The target was a dinitrogenase iron-molybdenum cofactor biosynthesis protein from Synergistota.

Target sequence: MKIAIASEGQTLESPVAERFGRCPFFLIVEEEGTLLEAISNDATKASHGAGGMAVQTIAAHGVSALIAPRLGPNATMALKASGIRAFESSGQSCKEALEDFKKGSLKEIPLN

Starting nanobody, numbered sequentially along the chain: EVQLVESGGGLVQAGGSLRLSCVASGINLGIYLTAWYRQPPGNERDWVATIFGSYKSFADSVKGRFTVSRDNAKNTLYLQMNSLEPEDTATYYCWDNSRRIWGQGTLVTVSS

Folding the sequences together gives this model.
């Protein structure tokens, strides 16, 4: 299983991003904690539709789950359509968020 | 009303096996992230295992000895515990992430 994390930086020590659609990077990780890729998020430069573009980017990498802060309605719709389940995190490192996800302690974000 | 009810705990000798059950009512476990936790006497509640869709994860201390599964027809989560050690002595709790609820717990005592 692959997991995407909305990130302020390119490593697992980076903070989870404050915003999903315009976060600088997505970290693609294996469930066990291996960082596979740090993807620059092209949606940071979009004038509109950033949430949908961001979801499209992570969906292309075959992720089943997203760790992110609060989501907007376009991101929510796109995640539901893509079958990607979302879990809320903020104020911690991506590594800490991943560990909390594995423990089932991150709150799942409703996609309706 | 949403409830989780654990059962199957008891006294077992070291090296033995035990299967715990968590029966859910008011929710469908097969859709949501669910987990097992345990609380050793006088200690904090520790994560044991998570099941999310077809994916499973385990604390390092139980990998290779414990397995997790669910029976969707019975709306029941299972924890199979093999090669039990005295350190596995704890009250075991079922956790449902979607409703953020615990069961009442079932006590496992492993004697040497």
């Amino acid at each position: 299983m692959k997991i995407a994390i909305a990130s302020e930086g390119q490593t697992l020590e980076s903070p989870v991003a404050e915003r999903f659609g315009r976060c600088p990077f997505f970290l693609i990780v294996e469930e066990e904690g291996t960082l596979l890729e740090a993807i620059s998020n092209d949606a940071t430069k979009a004038s509109h539709g950033a949430g949908g573009m961001a979801v499209q980017t992570i969906a292309a990498h075959g992720v089943s789950a997203l760790i992110a802060p609060r989501l907007g309605p376009n991101a929510t719709m796109a995640l539901k359509a893509s079958g990607i389940r979302a879990f809320e995190s903020s104020g911690q490192s991506c590594k800490e968020a991943l560990e909390d996800f594995k423990k089932g302690s991150l709150k799942e974000i409703p996609l309706n | 009303e949403v409830q989780l009810v654990e059962s199957g705990g008891g006294l077992v000798q070291a090296g033995g096996s035990l299967r715990l059950s968590c029966v859910a009512s008011g929710i469908n476990l097969g859709i949501y992230l669910t987990a097992w936790y345990r609380q050793p006497p006088g200690n904090e509640r520790d994560w044991v295992a998570t099941i999310f869709g077809s994916y499973k994860s385990f604390a390092d201390s139980v990998k290779g000895r414990f397995t997790v599964s669910r029976d969707n027809a019975k709306n029941t989560l299972y924890l199979q515990m093999n090669s039990l050690e005295p350190e596995d002595t704890a009250t075991y709790y079922c956790w449902d992430n979607s409703r953020r609820i615990w069961g009442q717990g079932t006590l496992v005592t492993v004697s040497s």

All structures and binding outcomes here were computed predictions, untested by experiment.

The first mutant was L33I+S57Q+N97D. Nanobody L33 lay against target F87 and G104, while S57 and N97 hydrogen-bonded to the target backbone at K102 and L106, respectively. Predicted affinity fell sharply, and the starting design remained the incumbent. No reliable binding mode emerged, and with all three CDRs altered, no single mutation could be blamed.

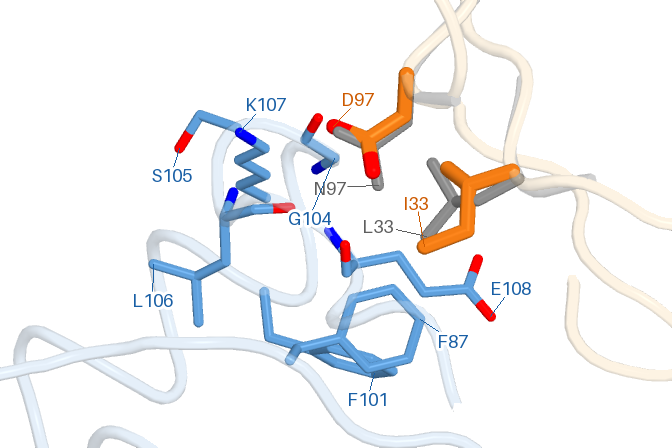
N97D and L33I are overlaid on the incumbent's pose near target F87, G104 and L106, with old side chains gray, new ones orange and target residues blue. Here and below, any dashes link polar atoms that lie close in one sampled model; a bond that most other predictions lack is treated as absent in the text.

R100L replaced a CDR3 arginine that hydrogen-bonded to the backbone of target S105 and rested against K107. The modelled interaction got much weaker, and the nanobody's placement became uncertain. Leucine's side chain has neither arginine's reach nor its hydrogen-bond donors, which probably mattered beside this target loop.

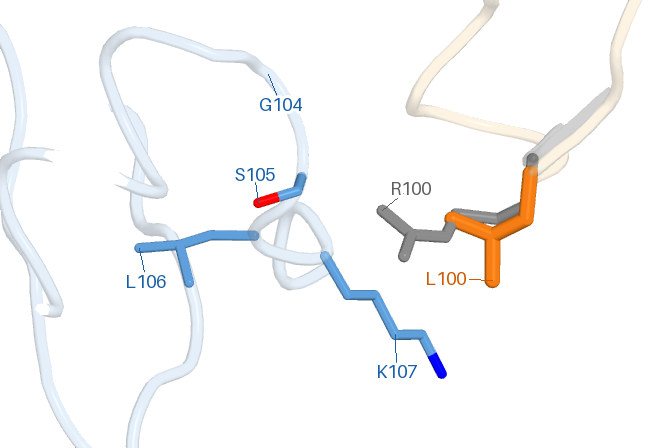
R100L is shown with target S105, L106 and K107.

A35M enlarged a CDR1 residue that only grazed target K103. It was predicted to be severely damaging. No dependable complex was available to explain why, although methionine may have been too bulky for the space around alanine.

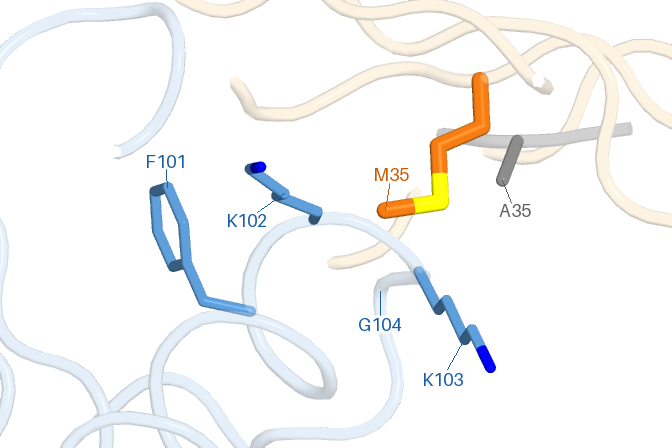
A35M appears beside target K102, K103 and G104.

T50E changed a CDR2 threonine that hydrogen-bonded to the backbone of target K102. Predicted affinity was far lower, with no clear binding geometry. An acid might seem suited to the nearby target lysines, but charged glutamate cannot donate a hydrogen bond to a backbone carbonyl, and it may also have been too long.

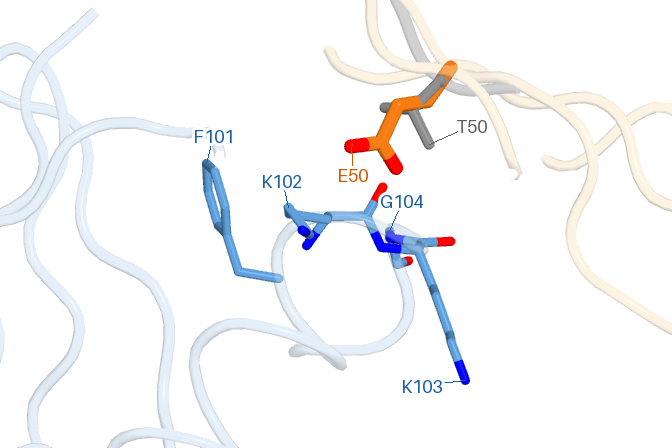
T50E is overlaid on the incumbent's pose near target K102 and K103.

T50I+F52L+Y55R altered that threonine and two CDR2 aromatics: F52, nestled among target M1, R85, F87 and F101, and Y55, which touched target M1. The modelled interaction weakened greatly, and the new contacts could not be established. Losing the threonine hydroxyl, the aromatic surface or both could have been responsible.

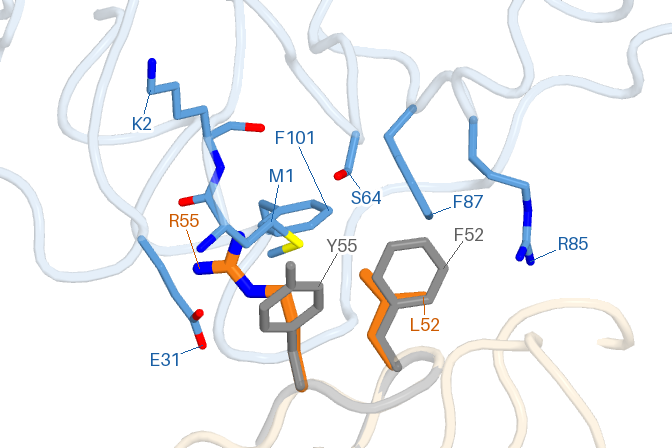
F52L and Y55R are superimposed on the incumbent's pose beside target M1, F87 and F101.

In L33Y+A35Y+Y55R, the original leucine met target F87 and G104, the alanine brushed K103, and the tyrosine touched M1. Predicted affinity dropped steeply, without a trustworthy arrangement of the chains. The added rings may have crowded CDR1, though their effect was inseparable from that of Y55R.

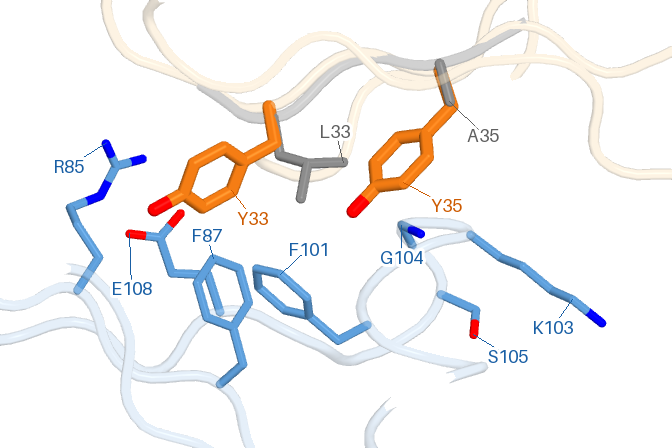
L33Y and A35Y are laid onto the incumbent's pose near target F87, K103 and G104.

L33Y+T50I+S57Y replaced the leucine beside target F87 and G104, along with the threonine and serine bonded to the target's K102 backbone. The combination was predicted to be highly damaging, and its orientation was unresolved. Large side chains plausibly prevented the close approach that small hydroxyl-bearing residues had allowed.

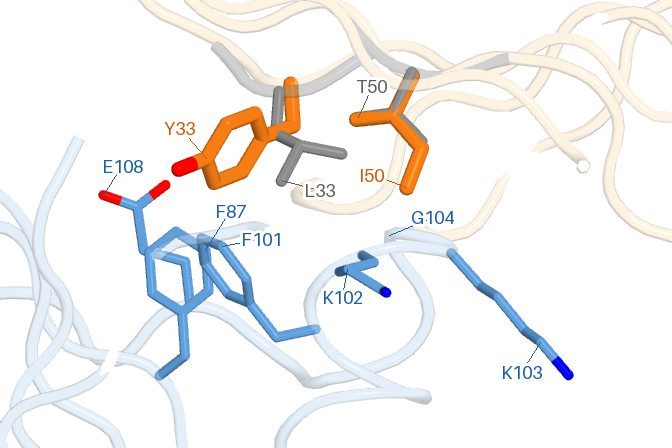
L33Y and T50I are overlaid on the incumbent's pose beside target F87, K102 and G104.

L33M changed only the CDR1 leucine against target F87 and G104. Predicted affinity rose, and this mutant became the incumbent. M33 kept those contacts and also reached target F101, suggesting that a longer, flexible, unbranched side chain fitted the aromatic patch more fully.

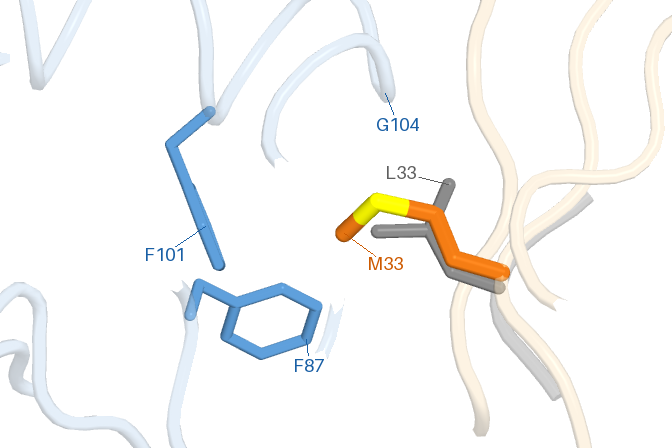
L33M is shown against target F87, F101 and G104.

On that background came Y32I+M33I+F52Y. Nanobody Y32 had skimmed target R85 and E108, while M33 and F52 shared the target's F87 and F101 patch. The modelled interaction became far weaker. I32 made no persistent contact, I33 retained only target F87, and nanobody R100 no longer rested on target K107. Since Y52 preserved the phenylalanine's contacts, the shorter, branched I33 was a plausible but unisolated cause.

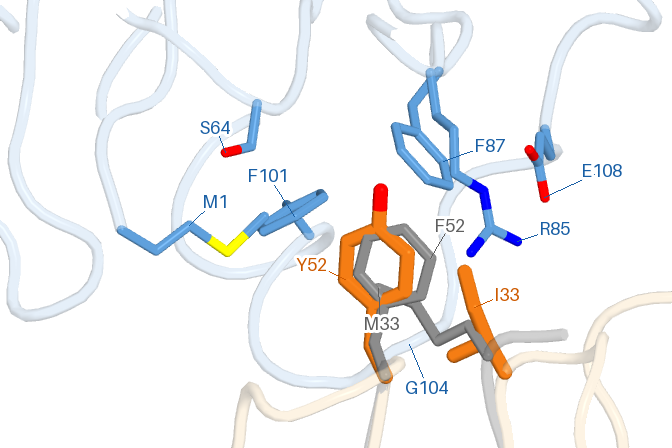
F52Y and M33I appear with target M1, R85, F87 and F101.

Y32E+M33Y+R100Q altered the light contact with target R85 and E108, the methionine on the aromatic patch, and the arginine holding target S105 and K107. Predicted affinity was lower. Y33 kept methionine's contacts and added hydrogen bonds to the target backbone at F101 and G104. However, E32 only brushed target R85, Q100 only brushed K107, and nanobody Y55 lost a contact it had made with target F101. The losses apparently outweighed the new bonds.

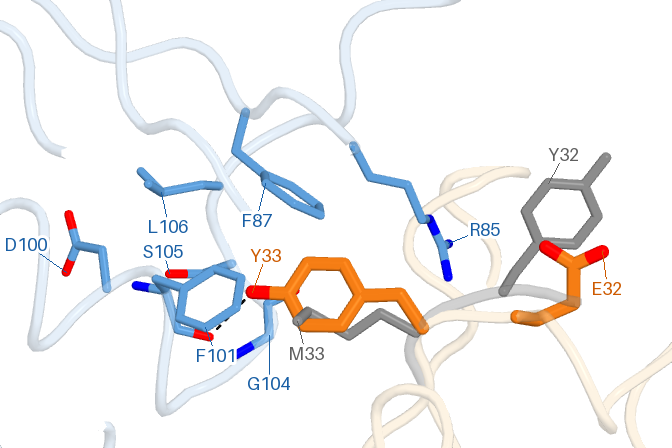
M33Y and Y32E are shown near target R85, F101 and G104.

R100T alone exchanged the arginine at target S105 and K107 for a small polar residue. Predicted affinity fell a long way. T100 made no lasting target contact, so polarity without sufficient reach seemed inadequate here.

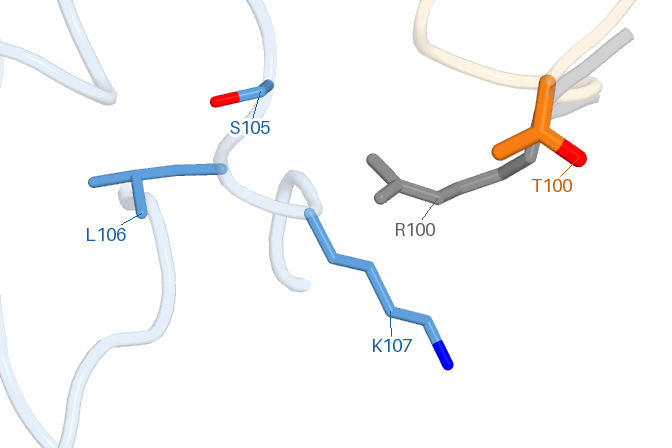
R100T appears alongside target S105, L106 and K107.

I31A+A35G+F52V trimmed nanobody I31, whose backbone hydrogen-bonded to target R85, A35 near target K103, and F52 on the aromatic patch. This was predicted to be very damaging, and no credible complex resulted. Removing the ring probably left a hydrophobic gap, while glycine may have loosened the nanobody's local structure.

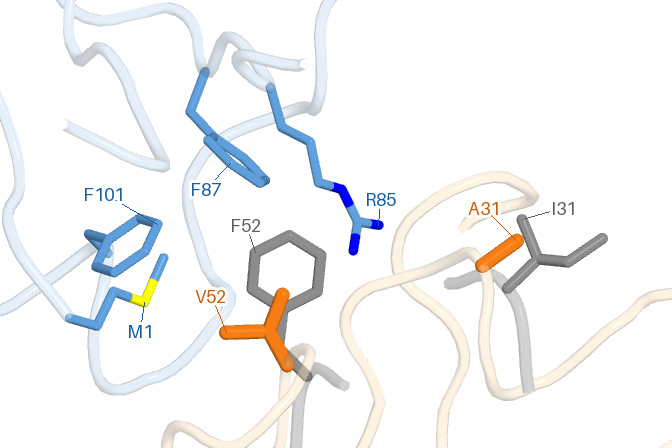
F52V and I31A are drawn with target M1, R85, F87 and F101.

I31N+G53L+S54D changed the same backbone partner of target R85, plus two CDR2 residues without stable target contacts. The modelled interaction got stronger, and all three mutations joined L33M in the incumbent. N31 hydrogen-bonded to target R85, L53 settled against target M1, and D54 remained unengaged. The polar bond and added hydrophobic contact may have outweighed the loss of Y55's contact with target F101 and N97's bond to the target's G104 backbone, but individual contributions were unknown.

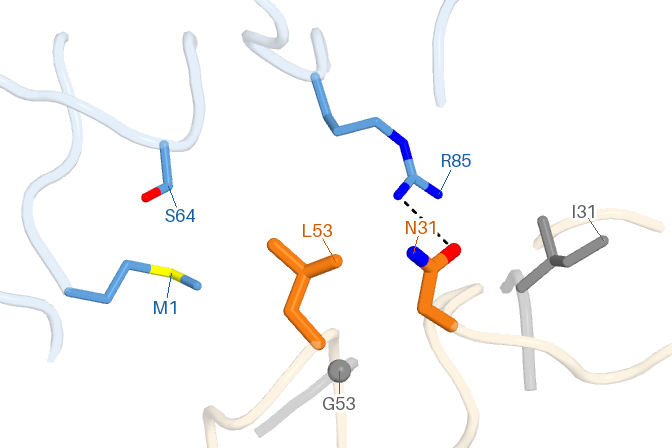
I31N and G53L are shown beside target M1, S64 and R85.

N31Y+F52L+R100K replaced the asparagine bonded to target R85, the ring among target M1, R85, F87 and F101, and the arginine at target S105 and K107. Predicted affinity fell. Y31 leaned on target R85 and bonded to it through its own backbone, L52 kept only target M1 and F87, and K100 merely skimmed the loop. Gains by Y55 at target F101 and by N97 at the backbone of target G104 and E108 did not compensate. Positive charge alone seemed unable to reproduce arginine's contacts.

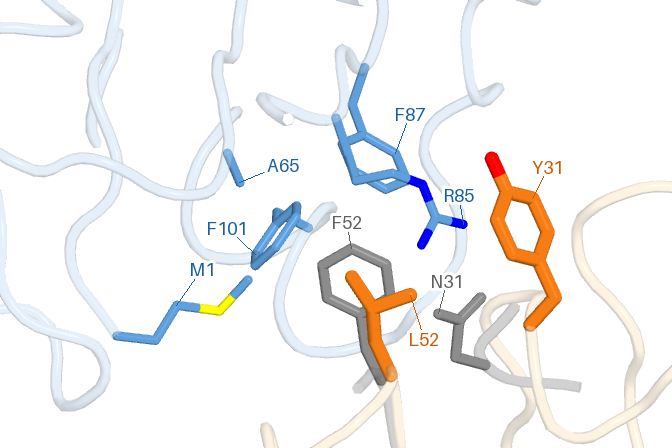
F52L and N31Y appear with target M1, R85, F87 and F101.

Y32R+L53F+R100N involved the tyrosine grazing target R85 and E108, the leucine on target M1, and the arginine at target S105 and K107. The modelled interaction was much weaker. R32 scarcely met target R85, F53 contacted R85 instead of M1, and N100 had no stable partner. Nanobody W95 lost its bond to the target's G104 backbone, although W47 and T50 gained bonds to the backbone of target K103, and N31's backbone to target R85. A loosened CDR3 grip was a likely contributor.

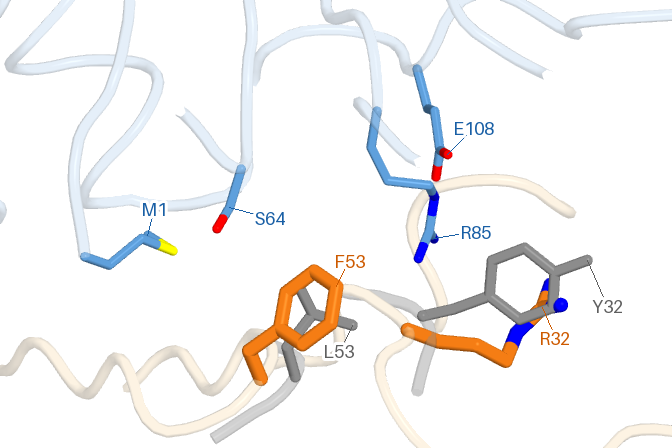
L53F and Y32R are drawn near target M1, R85 and E108.

L53V+Y55I+R100T placed beta-branched residues where leucine had touched target M1, tyrosine target M1 and E31, and arginine target S105 and K107. Predicted affinity was far lower, and the nanobody could not be placed reliably. R100T had been very damaging alone in the earlier prediction and may have sufficed here.

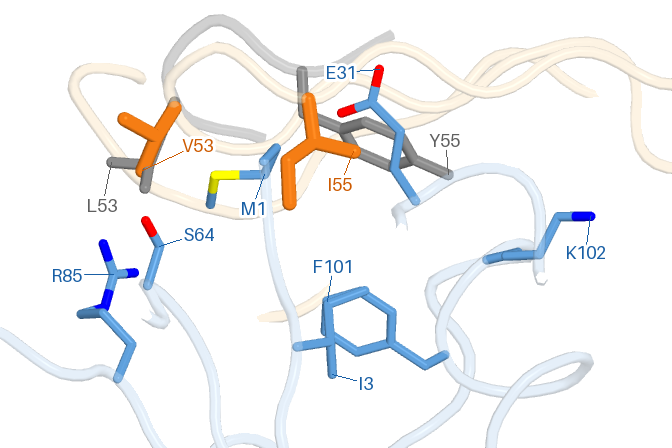
Y55I and L53V are shown with target M1, E31 and F101.

Y32L+F52I+Y55L removed the rings near target R85 and E108, on the aromatic patch, and against target M1 and E31, respectively. The set was predicted to be damaging. L32 still brushed target R85 and L55 kept its partners, but I52 lost target M1 and R85. Nanobody S57 lost its bond to target K102, while N31 and N97 gained backbone-mediated bonds to target R85 and G104. Reduced coverage at position 52 offered one explanation.

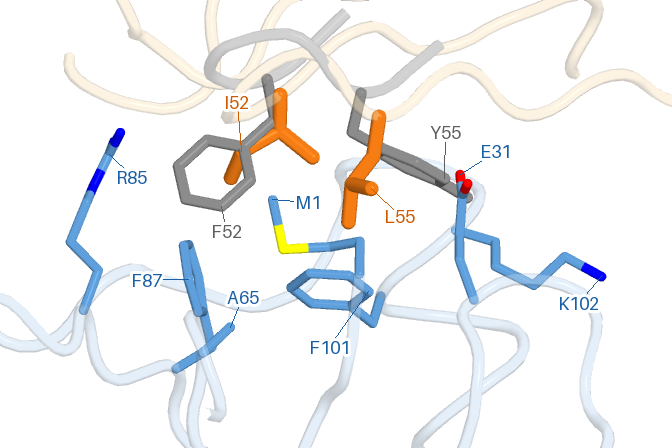
F52I and Y55L appear beside target M1, E31, F87 and F101.

W95Y replaced the CDR3 tryptophan that hydrogen-bonded to the backbone of target G104. The modelled interaction got weaker. Y95 hardly reached that glycine, and nanobody R100 lost its hold on target S105 and K107, although Y55 gained target F101 and K102 and N97 bonded to the G104 backbone. The indole may therefore have both supplied a hydrogen bond and helped position CDR3.

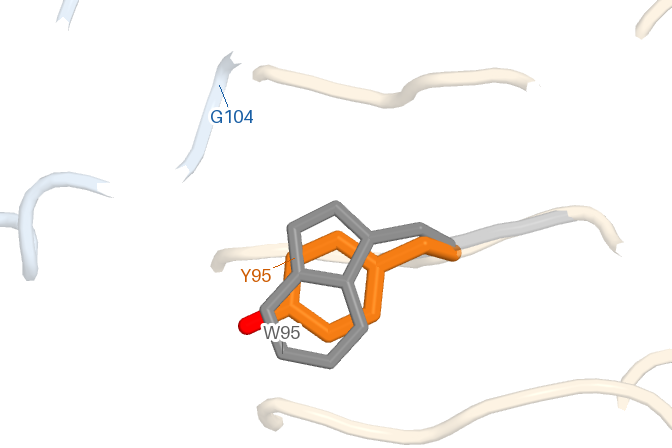
W95Y is shown next to target G104.

Y55L alone changed the tyrosine lying against target M1 and E31. It was predicted to be tolerated, with essentially no change, and the incumbent was retained. L55 kept the same partners, though nanobody S57 lost its bond to the target's K102 backbone. Neither the ring nor that bond seemed essential, which pointed to F52I or Y32L as the problem in Y32L+F52I+Y55L.

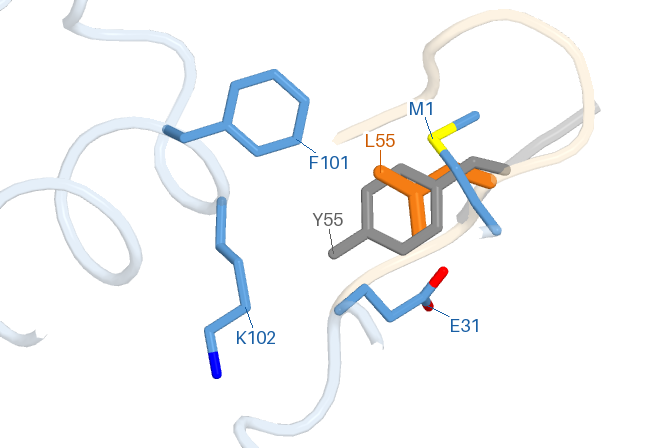
Y55L is drawn with target M1, E31, F101 and K102.

The best design carried I31N+L33M+G53L+S54D. Its predicted affinity was far higher than the starting nanobody's, and its confidently modelled interface included a salt bridge from framework K63 to target E32.

Final sequence: EVQLVESGGGLVQAGGSLRLSCVASGINLGNYMTAWYRQPPGNERDWVATIFLDYKSFADSVKGRFTVSRDNAKNTLYLQMNSLEPEDTATYYCWDNSRRIWGQGTLVTVSS

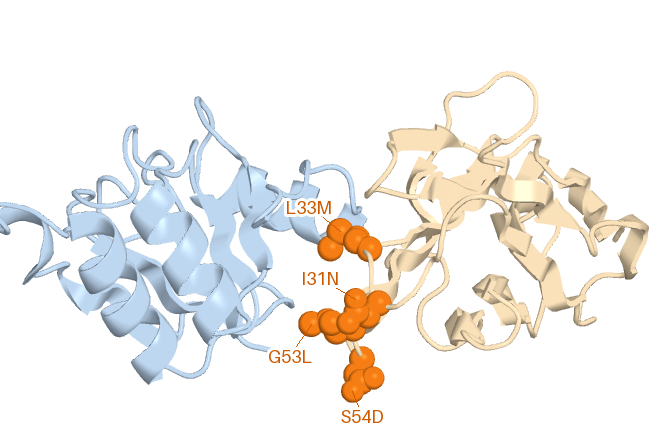
The whole final complex shows the target in pale blue and the nanobody in pale orange, with side chains that differ from the start as orange spheres.

Overall, the predictions favored a nanobody that covered the target's hydrophobic M1, F87 and F101 while hydrogen-bonding to its backbone from K102 to L106. On the hydrophobic side, they favored flexible methionine at nanobody position 33, the only gain isolated by a single mutation, and phenylalanine at 52, although that residue was only ever replaced in combination. Position 55 accepted tyrosine or leucine. N31, L53 and D54 were favored as a group, offering a polar partner to target R85 and an aliphatic one to target M1.

Along the target backbone, the predictions favored a small hydroxyl-bearing residue at nanobody position 50, tryptophan at 95 and arginine at 100, where no substitute reproduced the contacts. Nanobody Y37, W47 and N97 also engaged this stretch but were never tested individually. The changes to avoid, by these predictions, were replacing R100 or W95, adding bulk at 35 and placing glutamate at 50, with less direct evidence against shrinking F52 or putting isoleucine at 33.